# Nanobody substitutions against a glycosyltransferase family 2 protein

Target, a glycosyltransferase family 2 protein from Candidatus Parcubacteria bacterium (possibly one domain): MQNFQQDLPKVSVIIPTYNRPALIQRAIKSVLNQTHQNFEIVIVDDSPNDETEKVVKSFNDQRIKYIKNKERKGLSAARNQGIKASDPQSKYIAFLDDDDEYLPILLEKAVKKWKKTVRLLWFVPMQK

Starting nanobody, numbered sequentially along the chain: QVQLVESGGGSVQAGGSLRLSCAASGSIDNIFLMGWYRQAPGKQRELVAAIIINGRANYADFVKGRFTISRDNAKNTVYLQMNSLKPEDTAVYYCKADDILSLLTDEDYYYWGQGTQVTVSS

Modelled complex:
């Protein structure tokens, strides 16, 4: 196996979203552009229609998981749902708001900081 | 509020097994992490094992494969299967549940059970 990204710890990035198809696109792109590439993206969508779903699915990236709720569950519950759906083999869990974005090296730096812990990672505040 | 009810403690001889249960009830939608801690007399409370709601488990080094933590999400219950018990495992075992707000704010949001006694005789 010659995939060097599999030697890096996997990060599950959880993005709750509600009716923000343009902003979720920017948030997703910011994760796809990370220097650290061993990740998954878990989208938890409380939106009342399928406009956001169409945007998310247009990325056509196998690392994106999409969950649509029939009714709005609220931000904390949606984040928890994202954790529940995340890959148990991921070493770290990170959060990104649908109206925010990561700087290109954020995951790389976060993984280096957290290498020395066996505990669940805290969400690192976004710096723009 | 979240209520945690532990069960399954008791006395066994060295080499024996016990299975602890912790059932969570109440406002549990935000609970992302549950685990077991223990406290022997005169010692500080220490982590034994913890499990995230996605199934990822973590263990203290002293467990060395003797204990297994598992979660039944439908019952909101976490189990600690304790095998090859040693007298050093004698302690009160506490269930802990962590609310996702502990990850999202500067404040800690967690709940403790009342504890269940485990006694291992030589």
């Amino acid at each position: 196996m010659q995939n060097f990204q599999q030697d890096l710890p996997k990060v599950s990035v959880i993005i709750p979203t509600y009716n923000r198809p343009a902003l979720i696109q920017r948030a997703i792109k910011s994760v796809l552009n990370q220097t650290h590439q061993n990740f998954e993206i878990v989208i938890v969508d409380d939106s009342p229609n399928d406009e956001t779903e169409k945007v998310v699915k247009s990325f056509n990236d196998q690392r994106i998981k999409y969950i649509k709720n029939k009714e709005r569950k609220g931000l904390s519950a949606a984040r928890n749902q994202g954790i529940k759906a995340s890959d148990p083999q991921s070493k770290y869990i990170a959060f990104l708001d649908d109206d925010d974005e990561y700087l290109p090296i954020l995951l790389e730096k976060a993984v280096k900081k957290w290498k020395k812990t066996v505990r669940l990672l805290w969400f690192v505040p976004m710096q723009k | 509020q979240v209520q945690l009810v532990e069960s399954g403690g008791g006395s066994v001889q060295a080499g024996g097994s016990l299975r602890l249960s912790c059932a969570a009830s109440g406002s549990i939608d935000n609970i992302f992490l549950m685990g077991w801690y223990r406290q022997a007399p005169g010692k500080q409370r220490e982590l034994v094992a913890a499990i995230i709601i996605n199934g990822r488990a973590n263990y203290a080094d002293f467990v060395k494969g003797r204990f297994t933590i598992s979660r039944d999400n439908a019952k909101n219950t976490v189990y600690l299967q304790m095998n090859s018990l040693k007298p050093e495992d004698t302690a009160v075992y506490y269930c802990k549940a962590d609310d996702i707000l502990s990850l999202l704010t500067d404040e800690d949001y967690y709940y403790w059970g009342q504890g269940t006694q485990v006694t291992v005789s030589s």

All structures and binding outcomes here are predictions from modeled interfaces, not measurements.

## 1. Asn30→Ser/Ile100→Val

In the starting nanobody, Asn30 (CDR1) grazed target Ser76, Ala77 and Asn80, while Ile100 (CDR3) lay against target Ser76, Arg79, Asn80, Ile83 and Phe95. The variant was strongly favored by the calculation and became the incumbent. Both new residues rested on target Ser76, and binder Ile53 lost contact with target Asn80. Smaller side chains may seat better against this helix, although the contacts alone did not explain the gain.

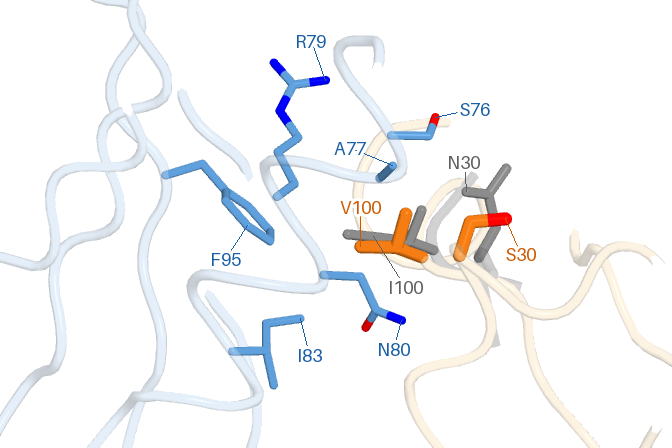
Asn30→Ser/Ile100→Val near target Ser76, Arg79, Asn80 and Ile83, with old side chains gray, new ones orange and target residues blue. In every panel, a dashed line is a polar contact in that particular model; only those that persist from model to model count as bonds in the text.

## 2. Ser30→Asp/Leu104→Gly

Ser30 touched target Ser76, and Leu104 (CDR3) met target Arg79 and Phe95. The pair was predicted to weaken binding greatly, so the incumbent stayed. No reliable binding geometry emerged. Glycine removed a hydrophobic side chain and aspartate placed a charge beside the helix; either could have been responsible.

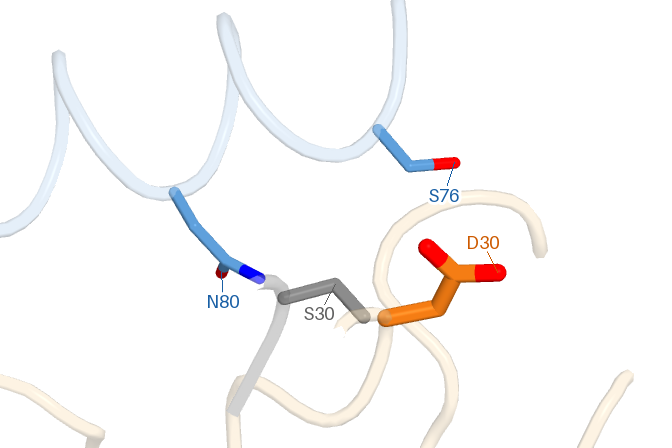
Ser30→Asp beside target Ser76 and Asn80.

## 3. Leu103→Trp/Asp108→Glu

In CDR3, Leu103 contacted target Phe95 and Asp108 brushed target Arg119. This variant ranked worse and was dropped. The nanobody shifted: Trp103 only skimmed target Arg119, Leu121 and Trp122, Glu108 made no lasting contact, and Val100 traded target Ser76 for Arg79 and Asn80. The indole may have been too large for leucine's place.

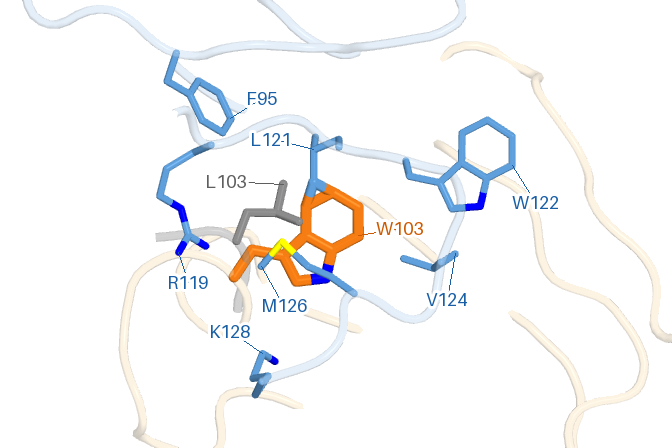
Leu103→Trp with target Phe95, Arg119, Leu121 and Trp122.

## 4. Phe32→Glu/Arg56→Gln

Phe32 (CDR1) lay against target Ile83. Arg56 (CDR2) contacted target Pro88 and Lys91 and hydrogen-bonded to the backbone of Ser90 and Lys91. The predicted effect was strongly negative, and neither substitution was kept. The complex could not be modeled with confidence. Glutamate probably suited the nonpolar contact poorly, and glutamine lacked arginine's reach.

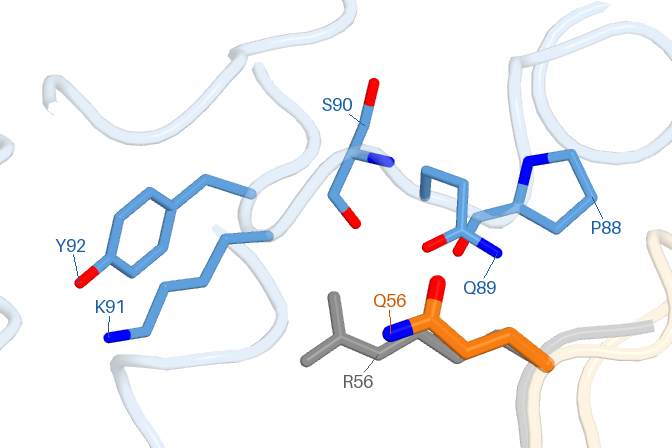
Arg56→Gln, overlaid on the incumbent's pose, near target Pro88, Ser90 and Lys91.

## 5. Ser30→Pro/Asn54→Gln

Ser30 sat against target Ser76, while Asn54 (CDR2) touched target Lys84 and Pro88 and hydrogen-bonded to Ser86. The calculation heavily disfavored the variant, which was discarded. Its placement was uncertain. Proline could have distorted CDR1, or the longer glutamine could have overshot its hydrogen-bond partner.

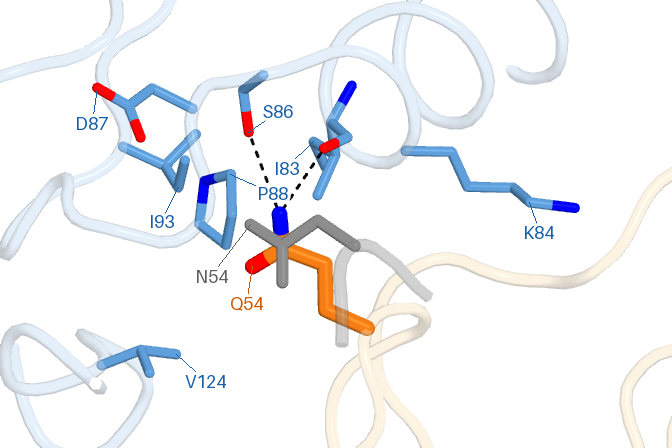
Asn54→Gln among target Lys84, Ser86 and Pro88.

## 6. Leu103→Phe/Asp108→Glu

Leu103 rested on target Phe95, and Asp108 lay at the fringe of target Arg119. The pair ranked far worse, leaving the incumbent in place. Phe103 reached target Ile93, Phe95 and Val124, while Glu108 had no stable partner. Since variant 3 also carried Glu108, phenylalanine appeared less suitable than tryptophan here, for reasons its wider contacts did not reveal.

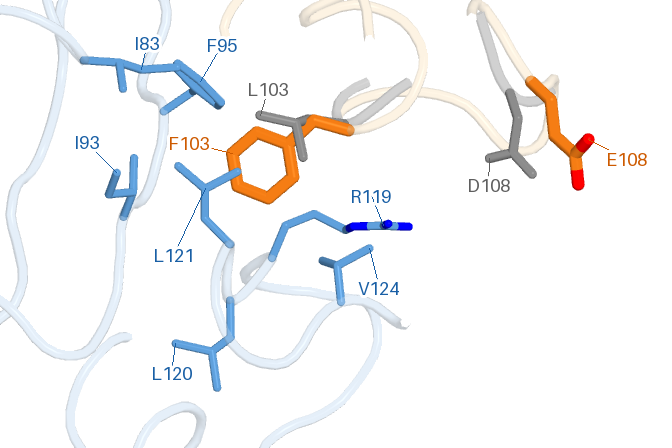
Leu103→Phe/Asp108→Glu with target Ile93, Phe95, Arg119 and Val124.

## 7. Ile31→His/Ala50→Phe

Ile31 (CDR1) formed a backbone hydrogen bond with target Asn80, whereas Ala50 (CDR2) had no consistent target contact. The substitutions were predicted to be very harmful and were rejected. No dependable pose was found. Histidine can make the same backbone bond, so the bulkier side chains may instead have disturbed the nanobody's loops.

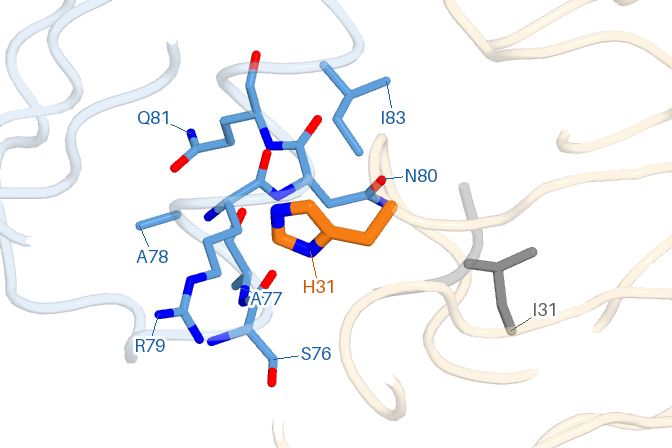
Ile31→His, superimposed on the incumbent's pose, near target Arg79, Asn80 and Ile83.

## 8. Ala50→Phe/Leu103→Trp

Ala50 made no regular contact with the target, and Leu103 adjoined target Phe95. Predicted binding weakened sharply, and the incumbent was retained. The binding mode was unresolved. Trp103 had still allowed a pose in variant 3, so suspicion fell on Phe50, which may have crowded neighboring binder residues.

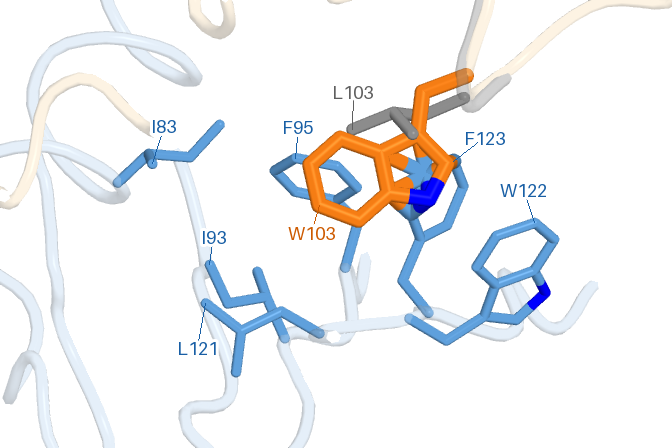
Leu103→Trp near target Ile93, Phe95, Leu121 and Phe123.

## 9. Ile53→Leu/Val100→Thr

Ile53 (CDR2) leaned on target Ile83 and Lys84, and Val100 on target Ser76. The variant ranked much worse and was set aside. Although both changes preserved size, the nanobody could not be placed reliably. The interface may depend on isoleucine's branching, valine's nonpolar character, or both.

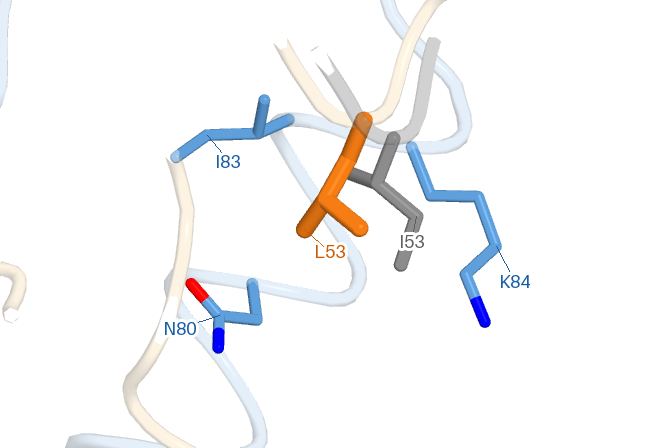
Ile53→Leu beside target Asn80, Ile83 and Lys84.

## 10. Phe32→Trp/Leu104→Phe

Phe32 touched target Ile83, and Leu104 touched target Arg79 and Phe95. The pair was predicted to strengthen binding and became the new incumbent. Trp32 kept target Ile83 and extended to Leu121 and Phe123, while Phe104 retained leucine's partners. Elsewhere, binder Asn58 met target Leu120, and framework Asp61 formed a salt bridge with target Arg119. The larger rings plausibly covered more hydrophobic surface, though neither was tested alone.

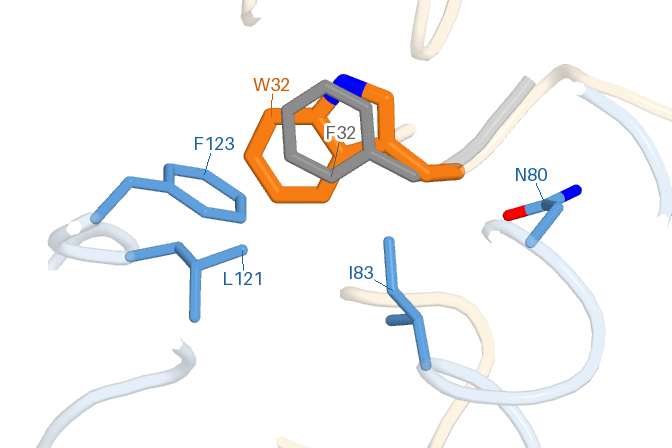
Phe32→Trp with target Ile83, Leu121 and Phe123.

## 11. Ile28→Leu/Asp29→Glu

In CDR1, Ile28 grazed target Asn80 and Asp29 made a backbone hydrogen bond to it. The changes were predicted to be harmless but offered no clear gain, and were not carried forward. Both contacts persisted, and binder Asn58 additionally touched target Trp122. The tolerance probably reflected how little these contacts relied on side chains.

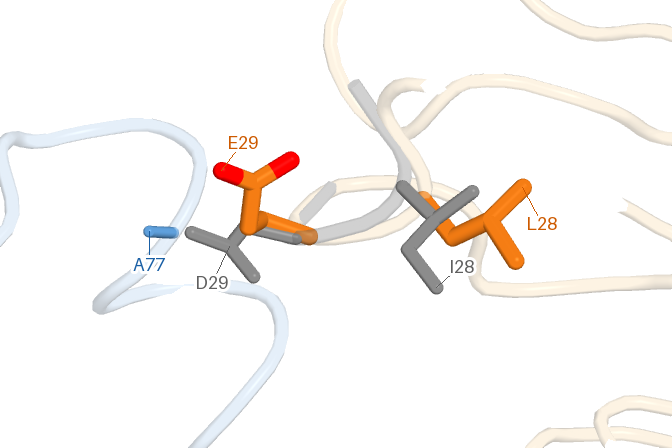
Ile28→Leu/Asp29→Glu near target Ala77.

## 12. Ser30→Asp/Leu103→Tyr

Ser30 contacted target Ser76, and Leu103 now lay against target Phe95 and Phe123. The calculation strongly disfavored this combination, and the incumbent stood. No trustworthy pose resulted. Aspartate at 30 and aromatic rings at 103 had each accompanied earlier losses, so either might have fitted poorly.

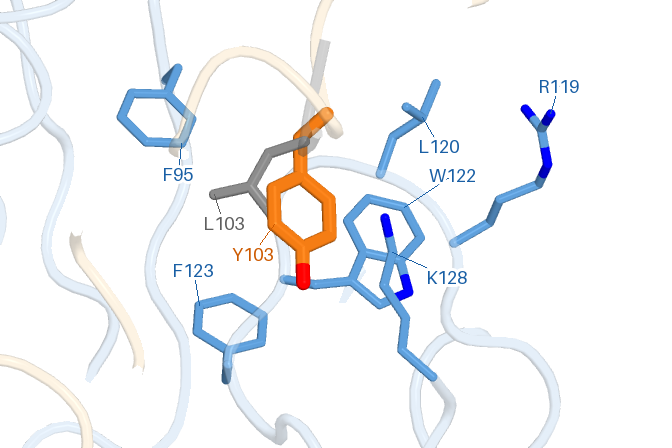
Leu103→Tyr near target Phe95, Trp122 and Phe123.

## 13. Ile53→Gly/Tyr59→Arg

Ile53 covered target Ile83 and Lys84, while Tyr59 (CDR2) had no persistent target partner. The predicted effect was markedly negative, and the variant was dropped. Gly53 scarcely reached those two residues, and Arg59 gained no partner. Binder Asn58 also lost target Leu120, and Val100 lost target Ser76. Removing isoleucine's nonpolar bulk likely loosened the interface.

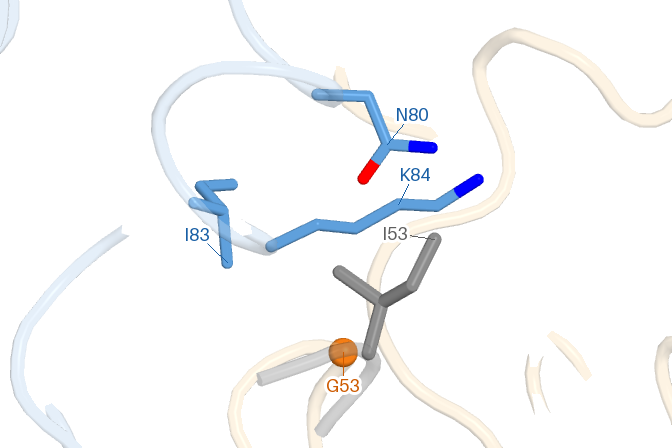
Ile53→Gly beside target Asn80, Ile83 and Lys84.

## 14. Asp29→Tyr/Phe104→Glu

Asp29 bonded through its backbone to target Asn80, and Phe104 lay against target Arg79 and Phe95. Ranking far worse, the variant did not replace the incumbent. Its orientation on the target was uncertain. Glutamate might have paired with target Arg79, but the result, like that with Gly104, suggested a need for hydrophobic bulk. Tyr29 could also have contributed.

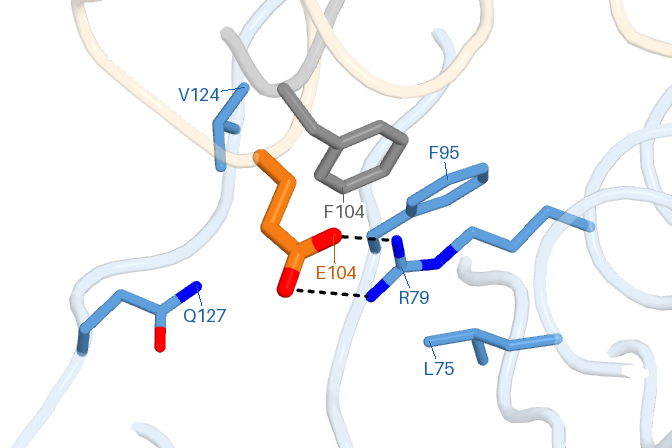
Phe104→Glu near target Leu75, Arg79 and Phe95.

## 15. Ser30→Arg/Leu103→Ala

Ser30 abutted target Ser76, and Leu103 spanned target Phe95 and Phe123. These substitutions were predicted to weaken binding considerably and were not kept. Arg30 still touched target Ser76, but Ala103 retained only target Phe123. Binder Ile53 regained target Asn80, while Asp61 lost its salt bridge to target Arg119. Alanine was probably too short, and arginine possibly too bulky.

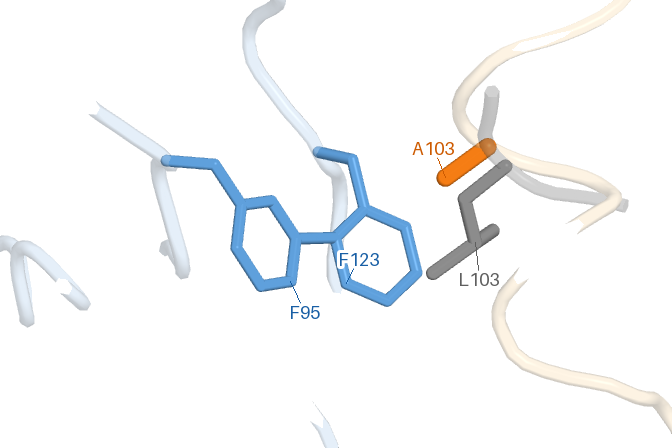
Leu103→Ala with target Phe95 and Phe123.

## 16. Ile53→Leu/Arg56→Tyr

Ile53 contacted target Ile83 and Lys84; Arg56 lay along target Pro88 and hydrogen-bonded to the Ser90 backbone. The pair was predicted to be highly harmful, and the incumbent remained. The model gave no credible placement. Leucine again altered the branching at 53, and tyrosine may have been unable to reproduce arginine's hydrogen bond.

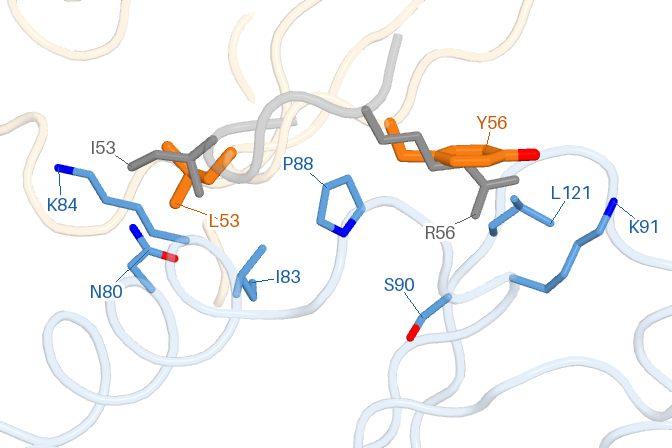
Ile53→Leu/Arg56→Tyr near target Ile83, Lys84, Pro88 and Ser90.

## Final design and target preferences

The best design was variant 10, which carried Asn30→Ser/Phe32→Trp/Ile100→Val/Leu104→Phe. It ranked far better than the starting nanobody, and its predicted interface was moderately confident.

Final sequence: QVQLVESGGGSVQAGGSLRLSCAASGSIDSIWLMGWYRQAPGKQRELVAAIIINGRANYADFVKGRFTISRDNAKNTVYLQMNSLKPEDTAVYYCKADDVLSLFTDEDYYYWGQGTQVTVSS

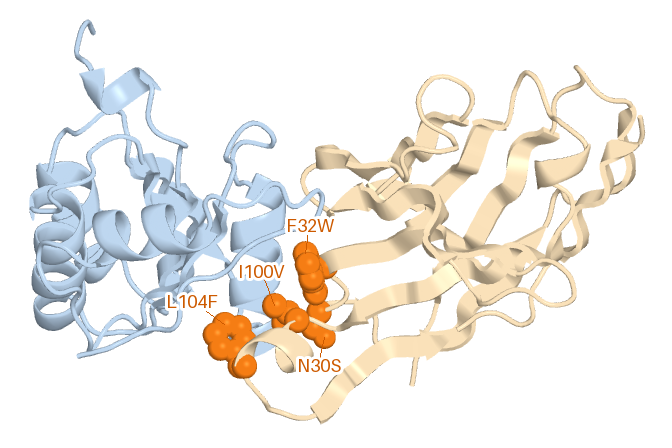
The final complex, with the target pale blue, the binder pale orange and side chains that differ from the start as orange spheres.

Because substitutions came in pairs, preferences at individual positions remain inferences. The predictions favored a hydrophobic center: binder Trp32 against target Ile83, Leu121 and Phe123, Ile53 against target Ile83 and Lys84, Leu103 against target Phe95 and Phe123, and Phe104 against target Arg79 and Phe95. Large aromatics suited binder positions 32 and 104, whereas every replacement of Ile53 or Leu103 accompanied a loss.

Beside target Ser76, the predictions favored compact binder residues, Ser30 and Val100, with the neighboring backbone at 29 and 31 bonded to target Asn80. They also favored keeping the polar contacts of binder Asn54 with target Ser86 and Arg56 with the target Ser90 backbone. Binder Asn58 and Asp61 engaged target Arg119 in the final model but were never varied.

Conservative changes at binder positions 28 and 29 were tolerated. The predictions argued against acidic residues at 32 or 104, charge or proline at 30, threonine at 100, bulk at 50, and either aromatic rings or alanine at 103.